# A helical minibinder against a Fibrobacter acetyltransferase

The binder covered a patch of the Fibrobacter [ribosomal protein bS18]-alanine N-acetyltransferase made of a helix, several strands and their neighbouring loops. This surface mixed aromatic and aliphatic side chains with polar and acidic ones. The 84-residue binder faced it with its third and fourth helices.

Target sequence: MLLREMTENDLPQVLELQRELAFQDWNEKQFLSEIRASYAYCVVCEDEAKLLGYAIFHLLGPDSELLSIATRASEQRKGIGSQLLKAGLDKLTENGDQCFLEVRDGNAKARAFYEKHGFKLYSVRKKYYSDGEDAALYKFCR

Starting binder: GKEENIRKLERVQELLKDPTKENLEEVKKLLEEISEDYAKTNPYMKEIAEQLVDYVQLNLETGDKGVTIIYQITRKFLKLVKRQ

In silico complex, binder last:
Amino acid sequence: MLLREMTENDLPQVLELQRELAFQDWNEKQFLSEIRASYAYCVVCEDEAKLLGYAIFHLLGPDSELLSIATRASEQRKGIGSQLLKAGLDKLTENGDQCFLEVRDGNAKARAFYEKHGFKLYSVRKKYYSDGEDAALYKFCR
Amino acid sequence: GKEENIRKLERVQELLKDPTKENLEEVKKLLEEISEDYAKTNPYMKEIAEQLVDYVQLNLETGDKGVTIIYQITRKFLKLVKRQ
Repeated sequence: MLLREMTENDLPQVLELQRELAFQDWNEKQFLSEIRASYAYCVVCEDEAKLLGYAIFHLLGPDSELLSIATRASEQRKGIGSQLLKAGLDKLTENGDQCFLEVRDGNAKARAFYEKHGFKLYSVRKKYYSDGEDAALYKFCR
Repeated sequence: GKEENIRKLERVQELLKDPTKENLEEVKKLLEEISEDYAKTNPYMKEIAEQLVDYVQLNLETGDKGVTIIYQITRKFLKLVKRQ
């Protein structure tokens, strides 16, 4: 099991995983733009050429953000999400840098995952998503 | 300047709630103005604005519904501009 930076060759499996989980609507050009952006940290977890998960961070210190994180359903409970999250959080400086994220208020599993990893709820934004669901807004401080 | 860029980004957020072709063209124009404002002073902020321009242009050309990432990046960019 290997953590490494995402490359263009990963995109077929990244798009497949996005479709499998049905949580996001990014296209190939958007992922490619993230790979090329100087402030983006795009990381994958793989095992023998099989993509197990990915995460995309914007490291815009002091105000960084986790934009996307996904793991294969068949690979749950192997710590893949934790490793991806830690990889991005380890990029923060100790000088007061923060990382933010937004998650659907009703996504108890994701919220518990983030809270386990030191994210603190700091706000709820009413009717944030297009279907009317609230967003839970989380912050991690180094 | 900072205050004008804040107002432009707030307008961008409002327009993205109804991403018609007309609204996305205005979004693109506002982001181009922000990019130009930063061109001489902050290449990092310019890069963020230019990425947003590229995403909007892709949406305009293809009809691709990647508006969510445009909105997410815009919100983060507004926070960063406010903290300058």

All structures and binding outcomes described here came from computation, and none was measured in an experiment. Each trial made one or two replacements in the incumbent, the best binder up to that point, and was compared with it.

## The strand face and the Ser38 and Trp26 loops

Trial 1 changed lysine 79 to histidine in helix 4, where the lysine had grazed the target's Asp63 and Phe100. The variant scored level with the incumbent and was not kept. His79 found no lasting partner, while binder Leu80 gained contact with target Leu60 and binder Lys76 lost its salt bridge to target Glu65. The lysine at 79 had probably contributed little.

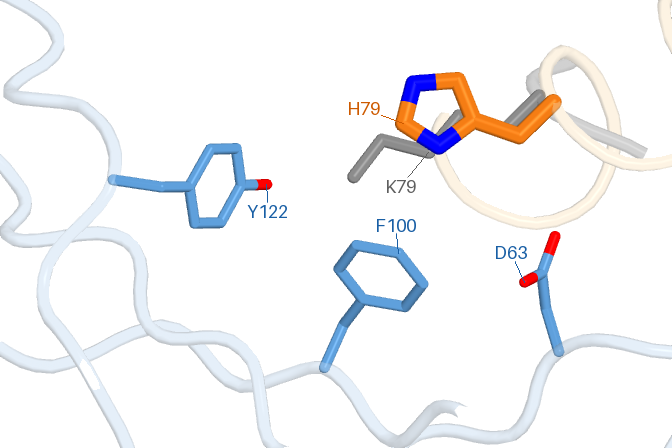
Lysine 79 to histidine, with the old side chain in gray, the new one in orange, and target Asp63, Phe100 and Tyr122 in blue. Here and below, any dashes link polar atoms that lie close in one sampled model; the text follows the consensus of the predictions, so the two can differ.

Trial 2 changed glutamate 47 to lysine in helix 3. The glutamate had hydrogen-bonded to the backbone and side chain of target Ser38 and rested against that residue and Tyr39. The result was a large predicted loss, with no reliable placement of the binder. Lysine cannot accept hydrogen bonds as a carboxylate does, which may explain it.

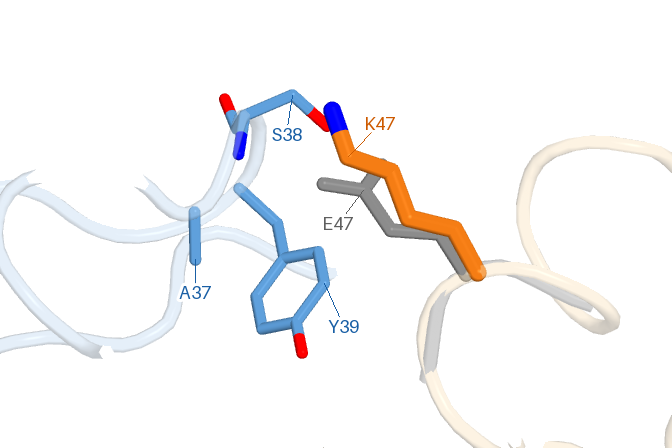
Glutamate 47 to lysine, beside target Ala37, Ser38 and Tyr39.

In trial 3, the replacement was isoleucine 69 to tyrosine, at a helix 4 position that leaned on target Trp26. It scored below the incumbent. The docking was uncertain, so a poor fit of the larger, more polar ring remained a conjecture.

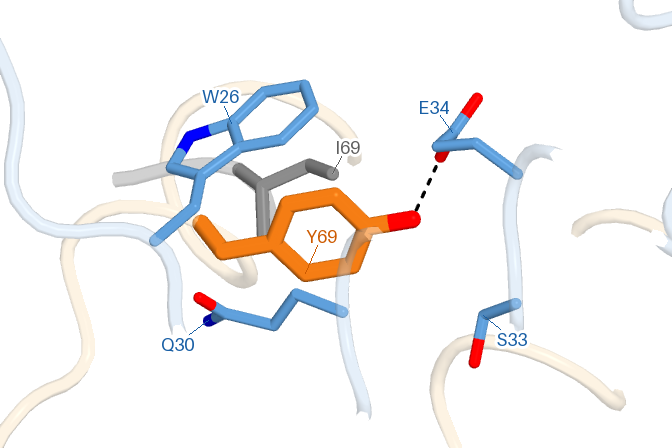
Isoleucine 69 to tyrosine, with target Trp26, Gln30, Ser33 and Glu34.

Trial 4 took glutamate 47 to glycine, at the contact with target Ser38 and Tyr39. This variant scored far below the incumbent and had no dependable bound model. Since glycine adds neither charge nor bulk, losing the glutamate's contacts seemed enough to do harm, though glycine may also have loosened the helix.

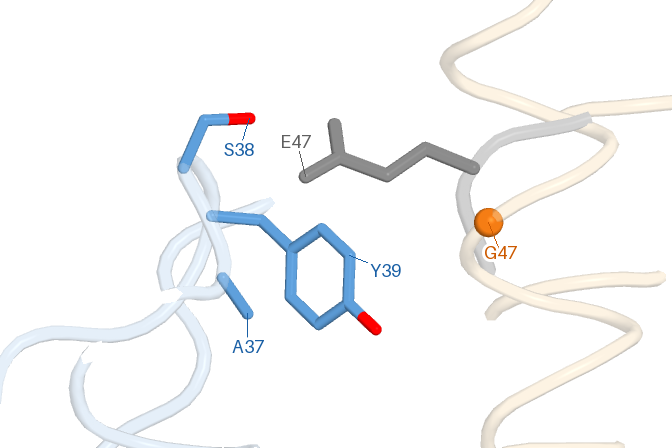
Glutamate 47 to glycine, near target Ala37, Ser38 and Tyr39.

Trial 5 changed the same partner of target Ser38, glutamate 47, to tyrosine. A large predicted loss followed, and the binder's position was unresolved. A ring bearing a hydroxyl apparently could not stand in for the carboxylate.

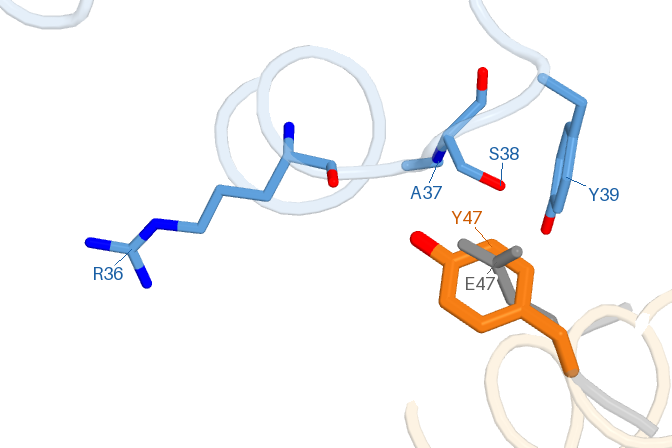
Glutamate 47 to tyrosine, with target Arg36, Ala37, Ser38 and Tyr39.

Trial 6 changed glycine 66 to asparagine in the loop before helix 4, where the glycine had brushed target Gln30. The design scored far above the incumbent and took its place. Asn66 hydrogen-bonded to target Asp25, plausibly anchoring the loop through its amide. Binder Lys76 and Leu80 also settled against target His58 and Leu60, respectively, and the lysine gave up its salt bridge to target Glu65.

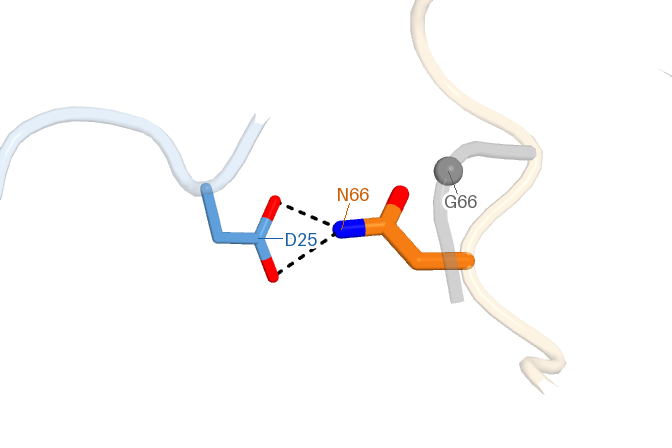
Glycine 66 to asparagine, beside target Asp25.

## The target helix and the Glu102 region

Trial 7, built on the Asn66 incumbent, combined tyrosine 55 to arginine with leucine 80 to glycine. In helix 3, the tyrosine had lain against target Gln30 and Ser33, hydrogen-bonding to the Gln30 backbone and to Glu34. In helix 4, the leucine had touched target Leu60. The pair brought a large predicted loss and left no trustworthy complex. Either replacement could have removed useful packing.

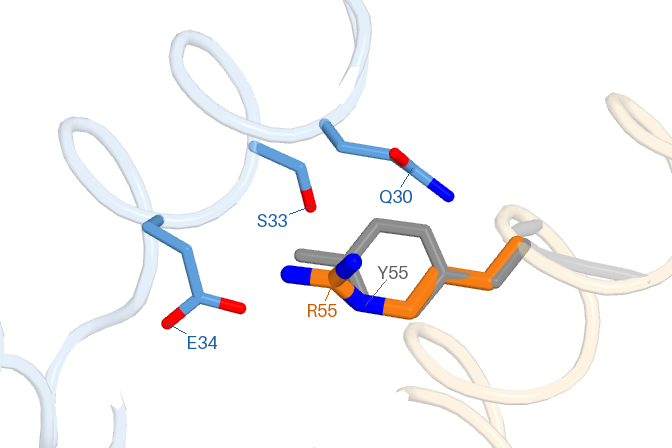
Tyrosine 55 to arginine, facing target Gln30, Ser33 and Glu34.

Trial 8 paired glutamate 47 to phenylalanine with isoleucine 69 to valine, at the contacts with the target's Ser38 loop and Trp26, respectively. It scored far below the incumbent, without a clear binding arrangement. The earlier results at position 47 made phenylalanine a suspect, but the valine's effect was not isolated.

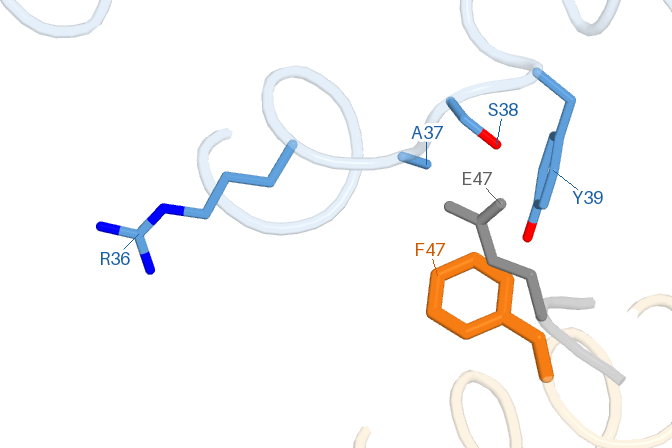
Glutamate 47 to phenylalanine, with target Arg36, Ala37, Ser38 and Tyr39.

Trial 9 changed glutamine 51 to tryptophan in helix 3. The glutamine had hydrogen-bonded to target Ser33, Glu34 and Tyr39 while lying against the last of these. The predicted loss was large, and no contacts could be assigned reliably. An amide both donates and accepts hydrogen bonds, and a bulky indole probably could not serve this polar cluster in the same way.

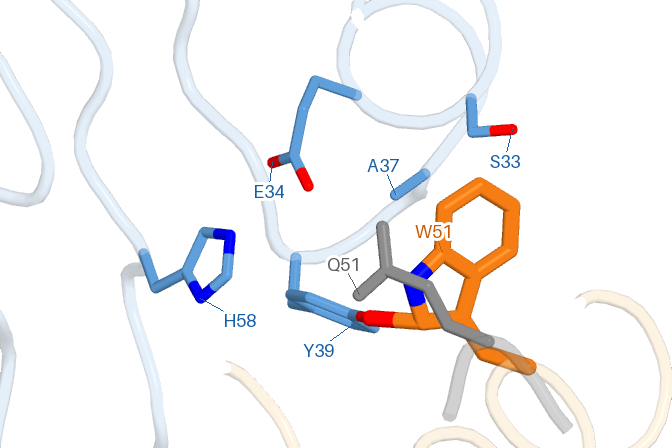
Glutamine 51 to tryptophan, among target Ser33, Glu34, Tyr39 and His58.

Trial 10 took arginine 75 to methionine in helix 4. The arginine had formed a salt bridge with target Glu102 but also sat near the positive target Arg125. The prediction was essentially unchanged, and the incumbent stayed. Met75 only skimmed target Glu102, Arg125 and Tyr128. Binder Gln72 gained a hydrogen bond to target Glu102, binder Asn66 met target Ser130, and binder Asp64 approached the like-charged target Asp25. The new bond and relief from the neighbouring positive charge may have offset the lost bridge.

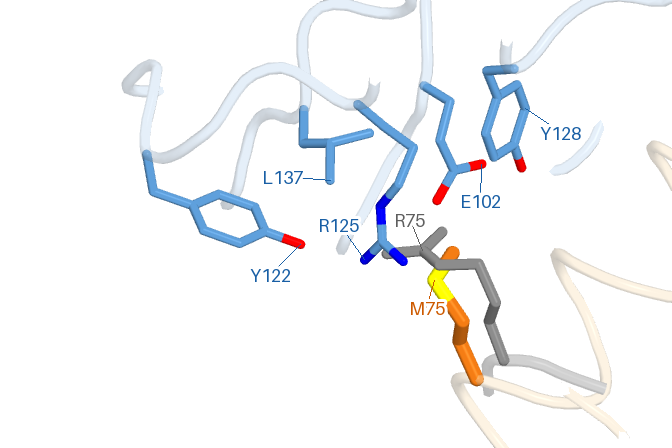
Arginine 75 to methionine, near target Glu102, Arg125 and Tyr128.

Trial 11 joined glutamine 51 to methionine, at the target's Ser33, Glu34 and Tyr39 cluster, with arginine 75 to lysine, opposite target Glu102. The variant scored far below the incumbent and could not be placed with confidence. Because position 75 had tolerated methionine, loss of the amide at 51 seemed the likelier cause, though the two were not separated.

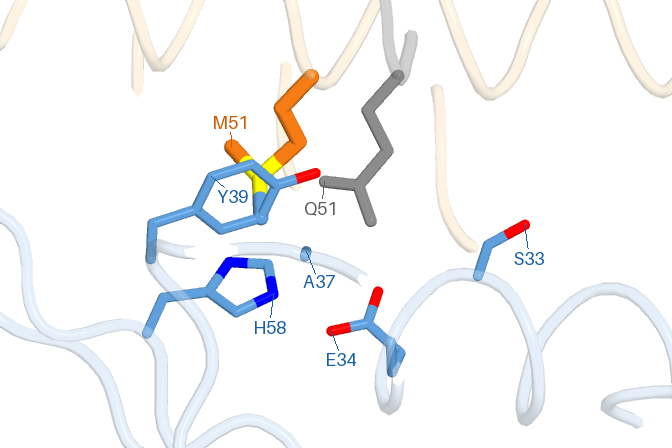
Glutamine 51 to methionine, with target Ser33, Glu34, Tyr39 and His58.

In trial 12, the replacement was arginine 75 to proline, again at the salt bridge with target Glu102. This gave a large predicted loss and an unsettled complex. The bridge had been dispensable in trial 10, so proline more likely acted by distorting helix 4, as it lacks a backbone hydrogen-bond donor.

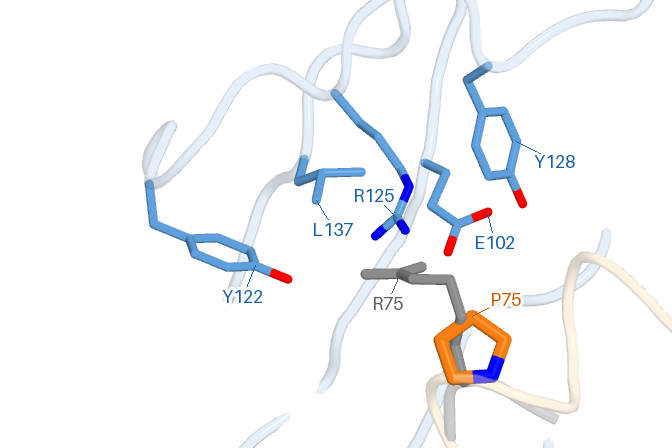
Arginine 75 to proline, beside target Glu102, Arg125 and Tyr128.

Trial 13 changed glutamine 51 to isoleucine, where the amide had bonded to target Ser33, Glu34 and Tyr39. It scored far below the incumbent, and no convincing docking emerged. That a compact nonpolar residue fared badly too suggested that the site needed hydrogen bonding as well as a suitable size.

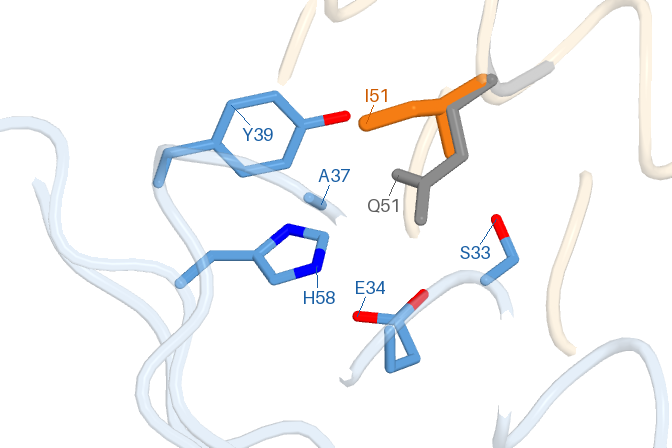
Glutamine 51 to isoleucine, near target Ser33, Glu34, Tyr39 and His58.

Trial 14 combined tyrosine 55 to leucine with isoleucine 73 to threonine. The tyrosine had engaged target Gln30, Ser33 and Glu34, and the isoleucine, in helix 4, had rested on target His58 and Leu67. A large predicted loss resulted, with the bound geometry in doubt. Loss of the tyrosine's hydrogen bonds, reduced nonpolar packing at 73, or both could have been responsible.

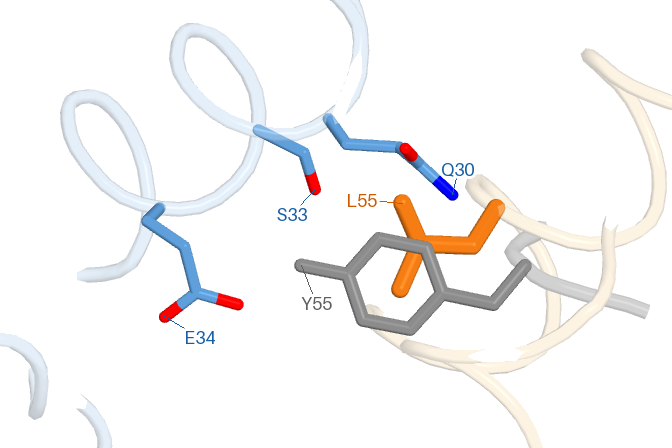
Tyrosine 55 to leucine, facing target Gln30, Ser33 and Glu34.

## The Asp63 and Glu65 patch and the aromatic loops

Trial 15 changed lysine 76 to glutamine and lysine 79 to arginine, both in helix 4. In the incumbent, Lys76 had touched and hydrogen-bonded to target His58, and Lys79 had lain on target Phe100. The pair produced a large predicted gain and was carried forward.

Gln76 kept the contacts with target His58, packed against Glu65 and bonded to the Asp63 backbone. Arg79 stayed on target Phe100 and formed salt bridges with Asp63 and Glu65. Elsewhere, binder Gln72 gained contact with target Glu65 and a bond to the Leu66 backbone, binder Arg75 bonded to target Tyr122, and binder Ile48 left target Leu60. A broad guanidinium group beside a neutral amide probably suited this acidic patch, but neither replacement could be credited alone.

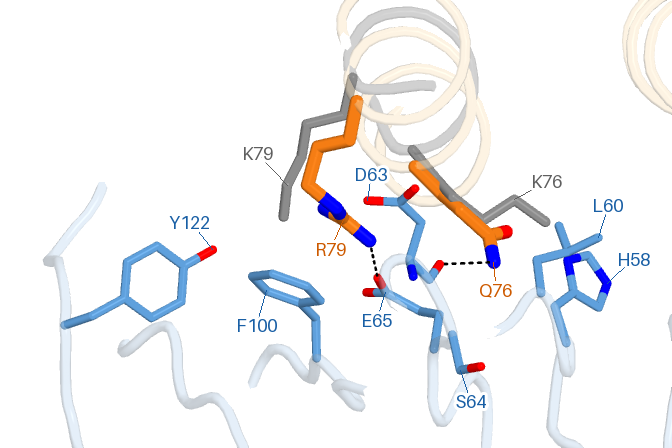
Lysine 76 to glutamine and lysine 79 to arginine, with target His58, Asp63, Glu65 and Phe100.

Trial 16 paired isoleucine 69 to phenylalanine with arginine 83 to aspartate. The isoleucine had touched target Trp26, while the arginine, near the end of helix 4, had rested on target Pro62 and formed a salt bridge with Asp63. The design scored far below the incumbent.

Phe69 reached target Trp26, Gln30 and Glu34, and Asp83 put a negative charge beside target Asp63. Among other shifts, binder Gln51 lost its packing on target Tyr39, and binder Tyr55 and Gln72 lost hydrogen bonds to the target's Gln30 backbone and Glu65, respectively. Charge repulsion, crowding by the ring, or both may have outweighed the added contacts.

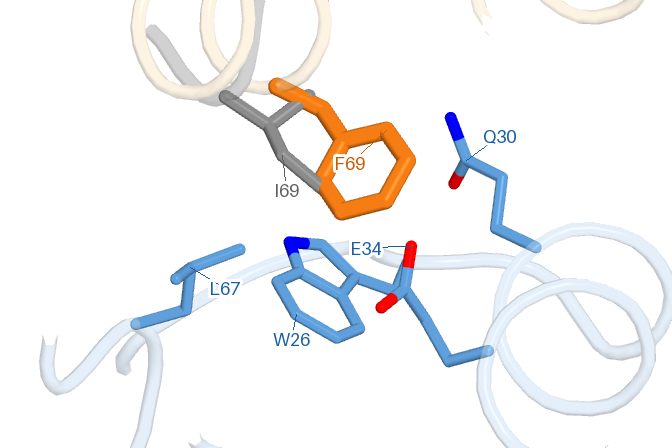
Isoleucine 69 to phenylalanine, among target Trp26, Gln30, Glu34 and Leu67.

Trial 17 combined isoleucine 69 to leucine with tyrosine 71 to lysine, at helix 4 positions that had touched target Trp26 and Tyr128, respectively. The variant scored above the incumbent and succeeded it. Leu69 contacted target Gln30 and Leu67 as well as Trp26, and Lys71 remained against target Tyr128 while bonding to its backbone. Binder Tyr55 gained a hydrogen bond to target Ser33, and binder Arg75 lost its bond to target Tyr122. Leucine's different branching and lysine's flexible donor may each have helped.

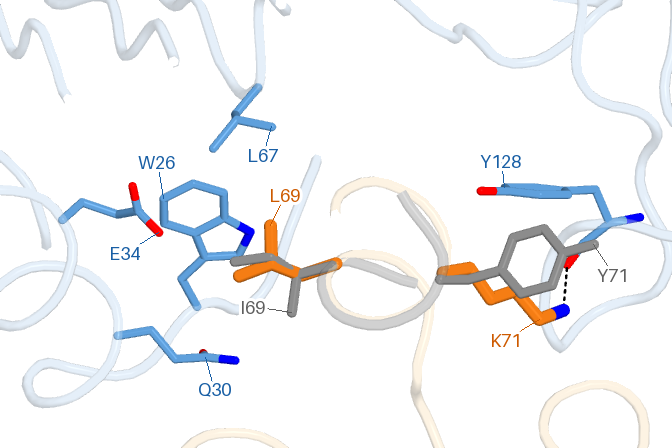
Isoleucine 69 to leucine and tyrosine 71 to lysine, with target Trp26, Gln30, Leu67 and Tyr128.

## The whole interface

The best design came from trial 17 and carried Asn66, Leu69, Lys71, Gln76 and Arg79 as its replacements. It scored far above the start, and its interface was predicted with confidence.

Final binder: GKEENIRKLERVQELLKDPTKENLEEVKKLLEEISEDYAKTNPYMKEIAEQLVDYVQLNLETGDKNVTLIKQITRQFLRLVKRQ

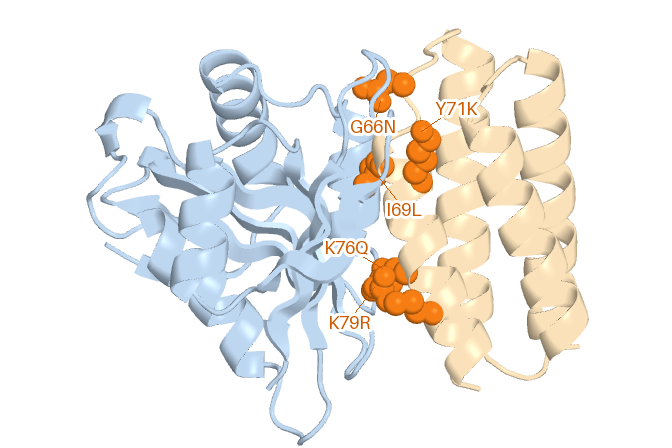
The final complex, with the target in pale blue, the binder in pale orange and the side chains that differ from the start as orange spheres.

On binder helix 3, the predictions favored glutamate at 47 for target Ser38 and glutamine at 51 for target Ser33, Glu34 and Tyr39. Tyrosine at 55 also appeared worth keeping against the target helix, although it was only replaced in pairs. In the following loop, asparagine at 66 was preferred as a donor to target Asp25.

On helix 4, the favored combinations were an aliphatic leucine at 69 with lysine at 71, facing target Trp26 and Tyr128, and glutamine at 76 with arginine at 79, facing target His58, Asp63 and Glu65. Position 75 tolerated methionine. The predictions argued against replacing Glu47 or Gln51, putting proline at 75 or putting tyrosine at 69. Paired trials cautioned, less firmly, against phenylalanine at 69, shrinking the nonpolar residues at 73 and 80, and placing an acid at 83 beside target Asp63.